# Designing a minibinder for an MqsA family antitoxin

The target is a type II toxin-antitoxin system antitoxin of the MqsA family, from Succinimonas sp.

Target sequence: MMKARKTFCEECRSETAYAVSAGTMTGAIRNKEYSYTGKTARCAVCGSPVFVPEIVDANLRALYEAYREQNGIIALDKIQEIPAKYGLDKTELSLLLGWDAETFSRYYEGDLPAKDHSAVLTRLYCEPQFGAELLASPKKTPKAPA

Starting binder: QSSEEEAIEFFLEMLKEFGLDELFKDKEQLERFLHYLYRFLENAPSSDVNNEDMLEFLVEYYLKKTQ

Computed backbone of the complex, before any changes:
Amino acid sequence: MMKARKTFCEECRSETAYAVSAGTMTGAIRNKEYSYTGKTARCAVCGSPVFVPEIVDANLRALYEAYREQNGIIALDKIQEIPAKYGLDKTELSLLLGWDAETFSRYYEGDLPAKDHSAVLTRLYCEPQFGAELLASPKKTPKAPA
Amino acid sequence: QSSEEEAIEFFLEMLKEFGLDELFKDKEQLERFLHYLYRFLENAPSSDVNNEDMLEFLVEYYLKKTQ
Repeated sequence: MMKARKTFCEECRSETAYAVSAGTMTGAIRNKEYSYTGKTARCAVCGSPVFVPEIVDANLRALYEAYREQNGIIALDKIQEIPAKYGLDKTELSLLLGWDAETFSRYYEGDLPAKDHSAVLTRLYCEPQFGAELLASPKKTPKAPA
Repeated sequence: QSSEEEAIEFFLEMLKEFGLDELFKDKEQLERFLHYLYRFLENAPSSDVNNEDMLEFLVEYYLKKTQ
């Protein structure tokens, strides 16, 4: 019932139902390959691959999670809990950390932080004392990249 | 020029900055991808298009899909 969705099939030149299958897929981030469990969509009429944006987005998220797990990068759901832990909005968090104003928002939306930024976010998530000391500090100037 | 055309020109510049435009066999395939990218960003949550990692994924996904 709710799974009878359609998308445009370029080979059939019409809206068709599609079949979804799960499997091991690979993708590259910064010239390194990662395996992830992903989904593919194929036209139910002709079997051709079809575009389904939500499936492609889910595959991107799965690839990013594989990257995070393999590289010791903080999980997205933990990043997303930080604003509530401190009662700060995303811009306030960037500035507290000495980052450009939009940087925390990018990570909140799923962008992959570098290891140094990931380590700081991990401490904010795991170490309330670390966060409290930052909040008690005088306003910091933005830090230059190393 | 429409906002879609402006966005597509911006996406093309980003692909060129990262060398990703070179992965396409011809201009027609690249043009179709640019419209695909526009539709993807319109219909799904997405990061900043300046994100090389996301663009690399989408290019590879598209090229594997059209193989």

All structures and changes in binding described here are computed predictions, not measurements.

## 1. Mutant D26S/H35R/F40M

How does the binder with D26S/H35R/F40M compare with the starting design, the first baseline?

Result: It is far inferior by the score, and the baseline stays. In the binder's second helix, F40 rests against target F51, V56 and D57, while neither H35 nor the loop residue D26 has a steady partner. The mutant cannot be placed reliably on the target, so its contacts are unknown. Trading an aromatic ring for flexible methionine may remove an anchor, but the three replacements cannot be judged separately.

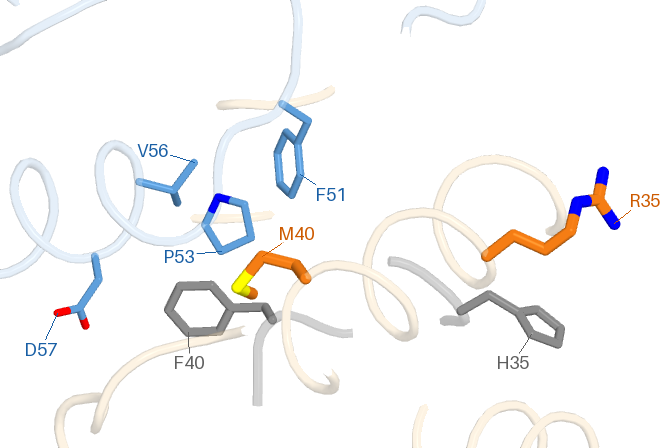
F40M and H35R are shown with target F51, P53, V56 and D57, with old side chains gray, new ones orange and target residues blue. Only one of the repeated predictions is pictured each time, with dashes for its possible hydrogen bonds; the text follows the consensus of the predictions, so the two can differ.

## 2. Mutant H35R/S47I/D48R/K64Q

What happens when H35R comes with different partners, as H35R/S47I/D48R/K64Q?

Result: This mutant is far superior by the score and becomes the baseline. In the binder loop between the second and third helices, S47 only grazes target R61, whereas I47 lies against target L60, R61 and L76. D48 brushes target R106, while R48 forms backbone-to-backbone hydrogen bonds with target E109 and D111. The binder shifts, and its S46 gains hydrogen bonds to target D57 and R61, although its N51 loses one to target D111.

In the helices, R35 just reaches target E10, and Q64 gives up the hydrogen bond from K64 to the target T26 backbone. A better seated, more hydrophobic loop is a plausible explanation, though no replacement is isolated.

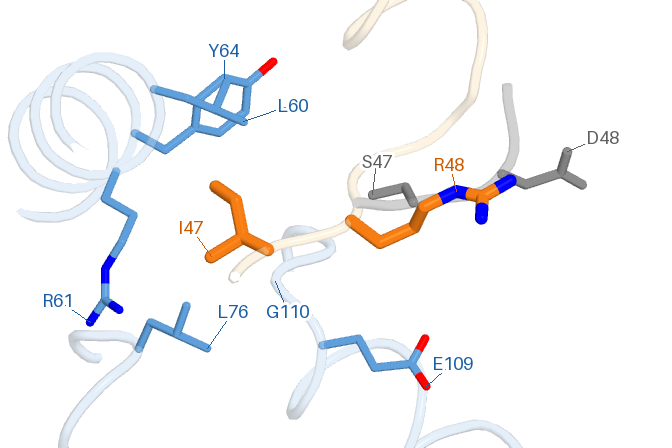
S47I and D48R are shown with target L60, R61, Y64, L76, E109 and G110, with the old binder laid onto the new pose.

## 3. Mutant R35Y/R48K/D53F

How does the binder fare with R35Y/R48K/D53F?

Result: The score is about level, so the baseline is kept. In the third helix, the salt bridge from D53 to target R30 gives way to F53 packing against target R30, Y64 and Y67. Binder K48 touches target E109 without the backbone bonds of R48, and Y35 loses the faint contact with target E10. The pose shifts, and new aromatic packing may offset the lost polar interactions.

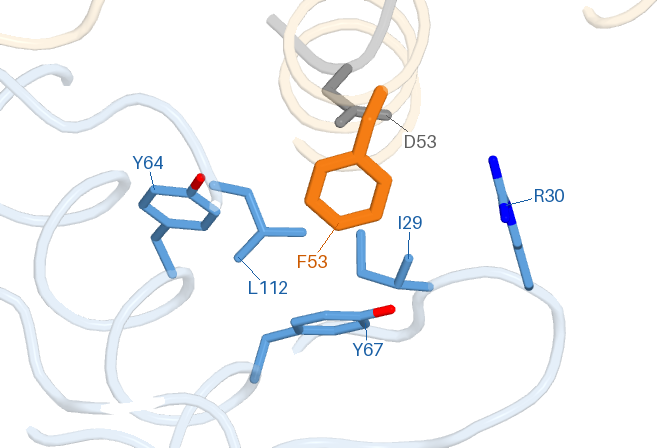
D53F is shown with target I29, R30, Y64, Y67 and L112.

## 4. Mutant E60D

What does shortening an acidic side chain in the third helix, E60D, do?

Result: The mutant is inferior by the score and is set aside. Binder E60 lies on target G27 and hydrogen-bonds to the target A28 backbone, while D60 hardly reaches A28. Elsewhere, binder S46 and I47 lose contacts with target R61, though binder R48 gains a salt bridge to target D111. The shorter acid may hold its charge near the target without a partner, which could matter more than the missing bond itself.

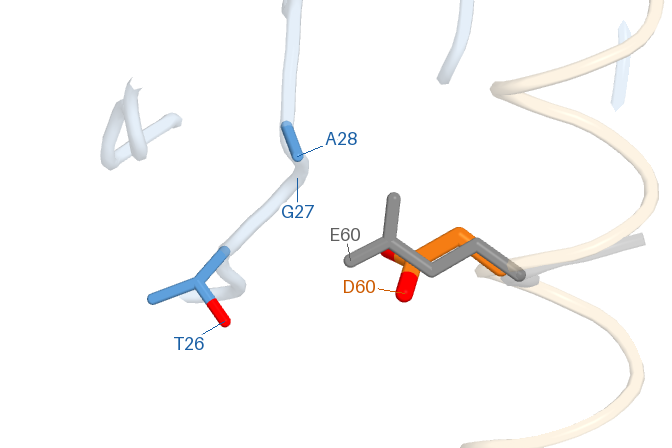
E60D is shown with target T26, G27 and A28.

## 5. Mutant Y36F

What follows from removing a hydroxyl group in the second helix with Y36F?

Result: By the score it is superior, and F36 joins the baseline. Y36 hydrogen-bonds to target E10 and sits against E10 and F51. F36 instead contacts target F51 and V56, suggesting that a fully nonpolar ring suits this hydrophobic patch. Binder R32 also gains a salt bridge to target E11, and binder T66 meets target F51.

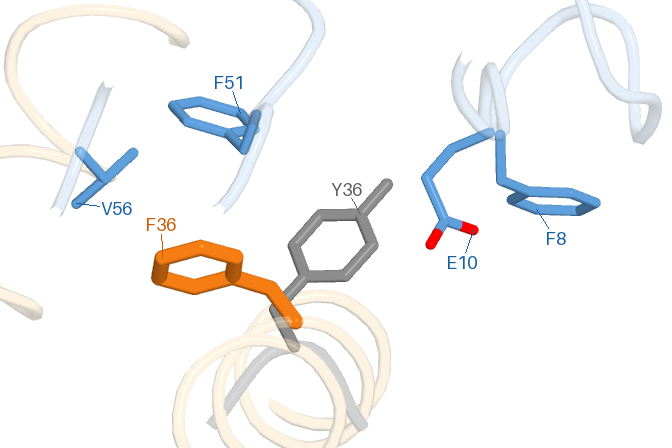
Y36F is shown with target F8, E10, F51 and V56.

## 6. Mutant R48K

How does exchanging one positive loop residue for another, R48K, affect the design?

Result: The score is essentially unchanged, and R48 stays. Both residues make the same backbone hydrogen bond with target E109. That bond uses no side-chain atoms, which probably explains why either serves.

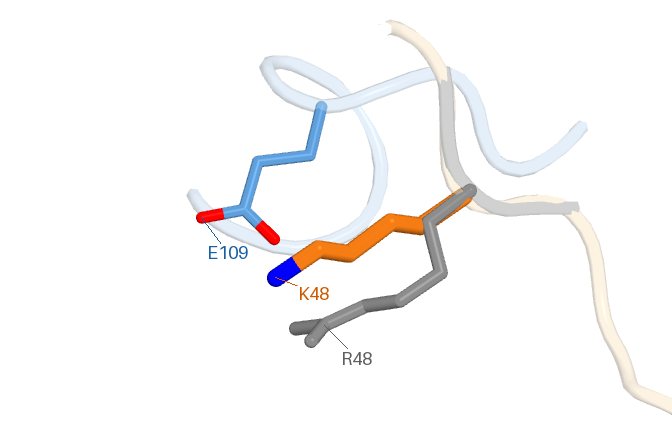
R48K is shown with target E109.

## 7. Mutant P45S

What happens when a loop proline becomes serine in P45S?

Result: The mutant is far inferior by the score and is dropped. P45 only brushes target D57, and S45 has no steady contact, so direct interactions explain little. Elsewhere, binder V49 leaves target Y64, binder F57 leaves target V56, and binder E60 loses its bond to target A28. Proline restricts backbone motion and may hold the loop in a shape that supports the wider interface.

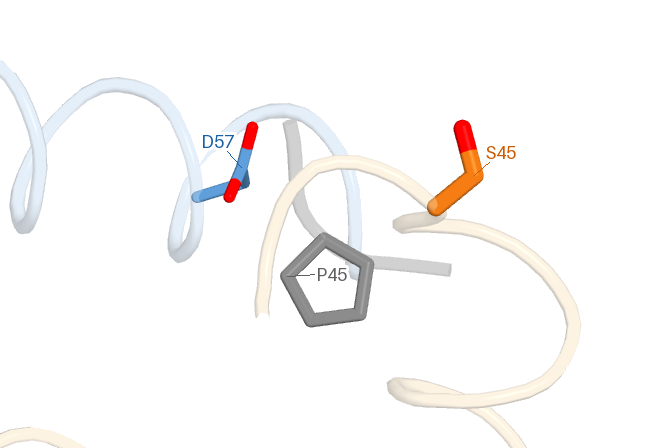
P45S is shown with target D57.

## 8. Mutant S3E/V49P/K65M

How does S3E/V49P/K65M, spread across the first helix, the loop and the third helix, compare?

Result: It is superior by the score, and all three replacements are carried forward. V49 contacts target Y64, while P49 reaches both L60 and Y64. M65 retains the contacts of K65 with target T40 and F51 and adds target P49. Binder position 3 has no steady partner before or after.

Binder R35 also gains a salt bridge to target E10, and binder N50 a hydrogen bond to target D111, although binder D53 now approaches that same negative residue. Proline may stiffen the loop, and methionine may suit its largely nonpolar surroundings, but their shares are unknown.

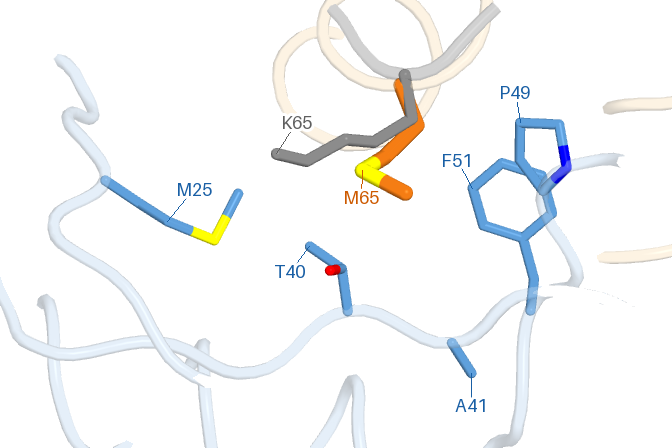
K65M is shown with target M25, T40, A41, P49 and F51.

## 9. Mutant R32Q/N43Q/L58V/Q64H

What is the effect of R32Q/N43Q/L58V/Q64H in the second and third helices?

Result: By the score this mutant is far inferior, and the baseline holds. Q32 still touches target E10 but lacks the salt bridge to target E11. Q43 keeps the contact with target P53, and V58 loses a faint one with target V56. H64 gains hydrogen bonds to target T26, which Q64 only skims.

The binder shifts, and its loop loses the backbone bond to target E109 and the packing of P49 against target L60 and Y64. These losses may outweigh the new bonds, though no single replacement can be blamed.

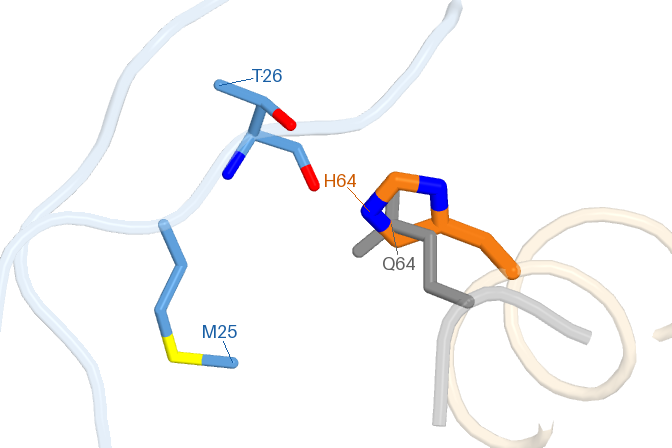
Q64H is shown with target M25 and T26.

## 10. Mutant F40W/I47M/N50D

How do the second helix and the loop respond to F40W/I47M/N50D?

Result: The combination is inferior by the score and is not kept. W40 retains the contacts of F40, adding target L60 and a hydrogen bond to the target P53 backbone. M47 likewise adds target G110. However, D50 loses the hydrogen bonds from N50 to target D111, possibly because the two acids repel. Binder R48 loses its backbone bond and binder P49 its packing, so added contacts at the changed positions come with losses beside them.

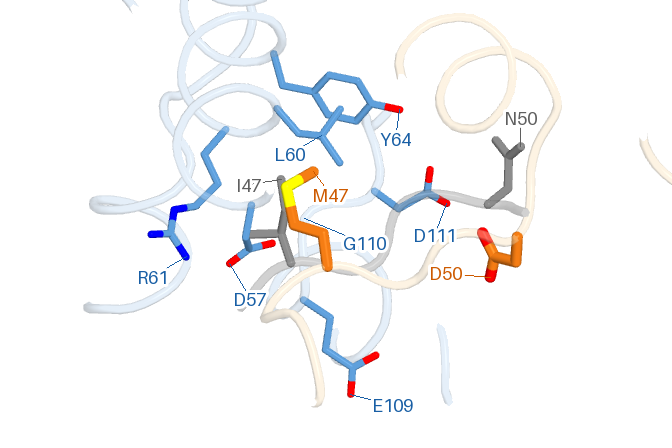
I47M and N50D are shown with target D57, L60, R61, Y64, E109, G110 and D111.

## 11. Mutant D53E

What does lengthening an acid in the third helix, D53E, do?

Result: It proves inferior by the score, so D53 stays. Both acids form a salt bridge with target R30 and sit near the like charge of target D111, so local contacts do not explain the difference. The extra length may disturb the adjoining binder loop, where R48 loses its bond to target E109 and P49 leaves target L60 and Y64.

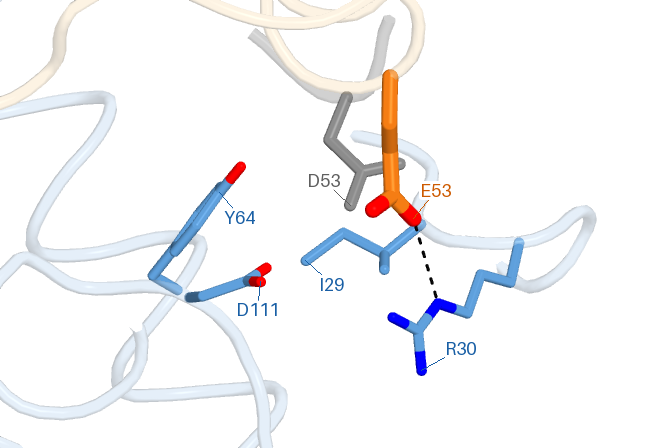
D53E is shown with target I29, R30, Y64 and D111.

## 12. Mutant T66Q

How does T66Q, near the end of the third helix, fare?

Result: The baseline remains, as the mutant is inferior by the score. T66 rests against target F51, which Q66 scarcely touches. Compact threonine, with its methyl group, may fit that ring better than a long polar amide. The distant binder loop also loses contacts at P49 and N50.

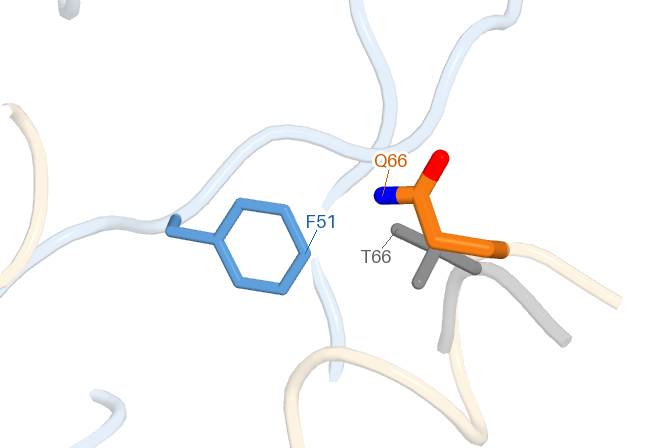
T66Q is shown with target F51.

## 13. Mutant R39Q

What comes of removing a positive charge from the second helix with R39Q?

Result: Mutant and baseline are comparable by the score, and R39 is retained. Either side chain only grazes target P53, so the charge appears to contribute little in this pose.

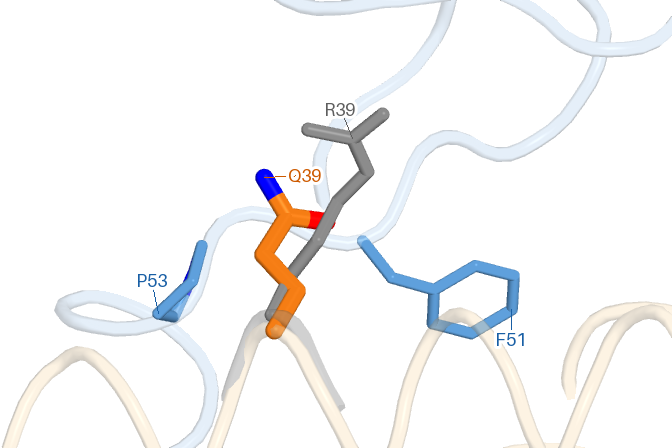
R39Q is shown with target F51 and P53.

## 14. Mutant S46W/E60H/Y61D/Y62F

What happens with S46W/E60H/Y61D/Y62F in the loop and third helix?

Result: The mutant is far inferior by the score and is discarded. Binder Y61 lies against target M25, F51 and V56 and hydrogen-bonds to target N59 and the K39 backbone. D61 keeps only faint contact with target F51 and V56. H60 loses the contacts with target G27 and A28, and F62 the one with target F51.

In the shifted pose, W46 keeps a hydrogen bond to target D57 and spreads over more of the target than S46, but the salt bridges to target E10 and E11 disappear. Putting a charge in place of a well-packed ring at binder position 61 is a likely cost, though it is not tested alone.

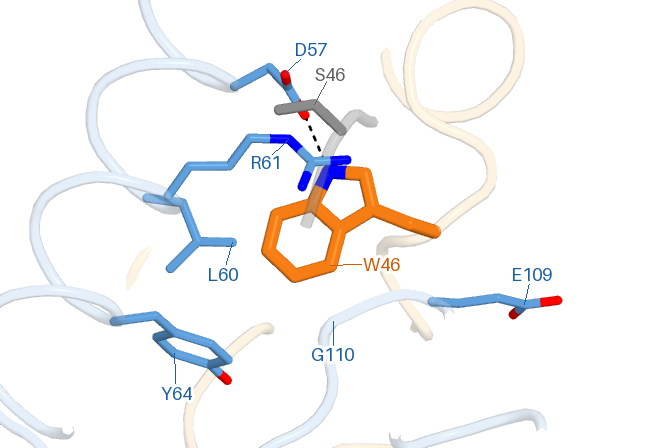
S46W is shown with target D57, L60, R61, Y64, E109 and G110, with the old binder laid onto the new pose.

## 15. Mutant N43M

How does a nonpolar replacement late in the second helix, N43M, compare?

Result: By the score it is inferior, and N43 stays. M43 keeps the contact with target P53 and adds target E54. The pose shifts, however: binder S46 loses its hydrogen bond to target R61, and binder P49 leaves target L60 and Y64. Accommodating methionine may unseat the loop.

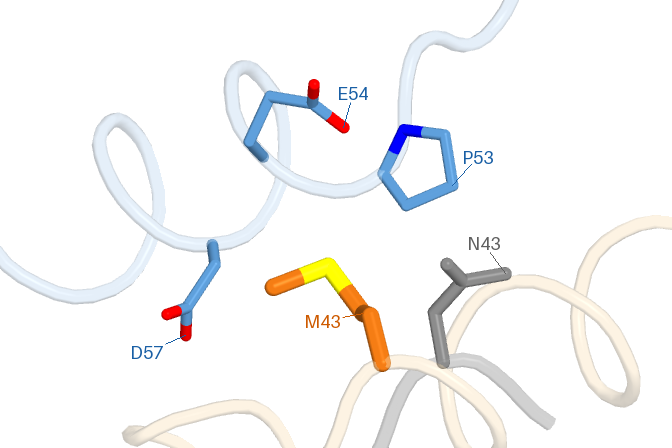
N43M is shown with target P53, E54 and D57.

## 16. Mutant S46K

What does a long, positive side chain in the loop, S46K, do?

Result: The score is about the same, and S46 is kept. K46 preserves the backbone hydrogen bond to target D57 but loses serine's side-chain bonds to target D57 and R61. Binder P45 and I47 gain contacts with target D57, which may compensate.

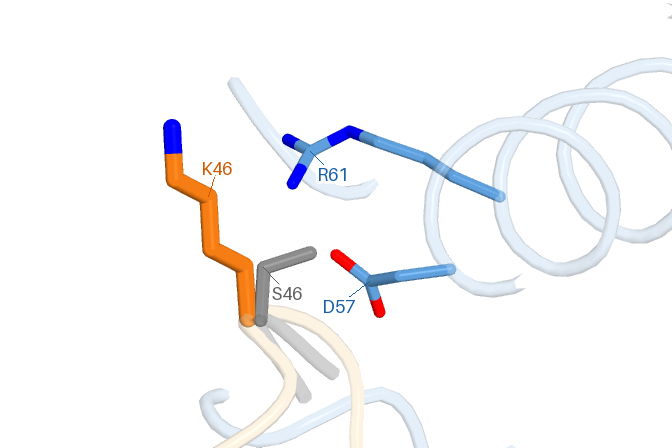
S46K is shown with target D57 and R61.

## 17. Mutant E60L

What happens when an acid in the third helix becomes nonpolar in E60L?

Result: The two designs are level by the score, so E60 stays. Leucine only brushes target A28, giving up the backbone hydrogen bond and the packing against target G27. It also removes a negative charge near target E33, and these effects may cancel. That would fit E60D, which loses the bond while keeping the charge.

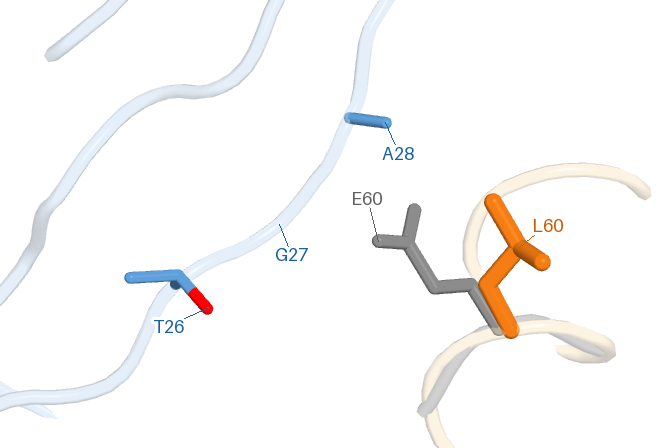
E60L is shown with target T26, G27 and A28.

## 18. Mutant D53N

How does exchanging an acid for its amide, D53N, affect the design?

Result: This mutant is inferior by the score and is not adopted. N53 avoids the like charge of target D111 but loses the salt bridge to target R30. The binder shifts, its R48 losing the backbone bond and its P49 the packing. Unlike phenylalanine in mutant 3, asparagine seems to offer little packing in exchange for the charge.

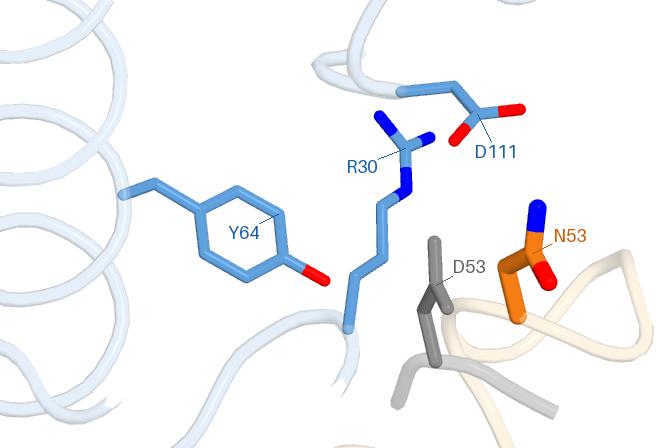
D53N is shown with target R30, Y64 and D111.

## The final design

The best design is mutant 8, which carries S3E/H35R/Y36F/S47I/D48R/V49P/K64Q/K65M. It is far superior to the start by the score, and its interface is predicted with confidence.

Final binder: QSEEEEAIEFFLEMLKEFGLDELFKDKEQLERFLRFLYRFLENAPSIRPNNEDMLEFLVEYYLQMTQ

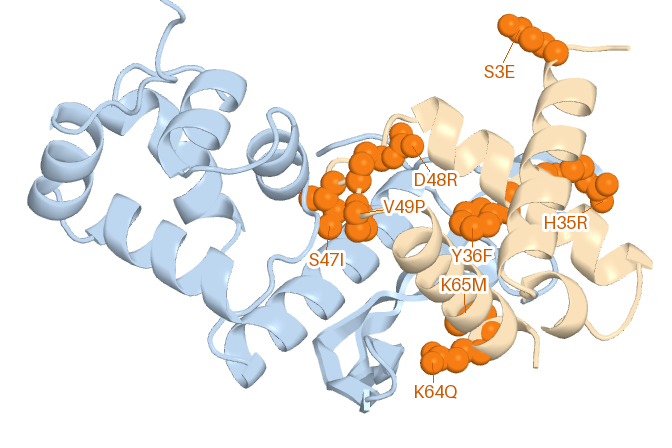
The final complex is shown with the target pale blue, the binder pale orange and side chains that differ from the start as orange spheres.

## What this target wants from a binder

The predictions favor nonpolar cover for target F51, V56 and L60, supplied by aromatic binder residues F36, F40, F57 and Y61, with M65 and T66 alongside. Single replacements support phenylalanine over tyrosine at 36 and threonine over glutamine at 66.

They also favor a closely seated binder loop: proline at 45, hydrophobic I47 and P49 against target L60 and Y64, a backbone bond from 48 to target E109, and neutral N50 at target D111. In the favored design, binder R32, R35 and D53 pair with target E11, E10 and R30, respectively. The binder tolerates glutamine at 39, lysine at 46 or 48, and leucine at 60.

The predictions disfavor P45S, N43M, D53E, D53N, E60D and T66Q individually, and the combinations that replace F40 or Y61. Above all, they argue against gaining a local contact at the expense of the loop's fit, a trade seen in several inferior mutants.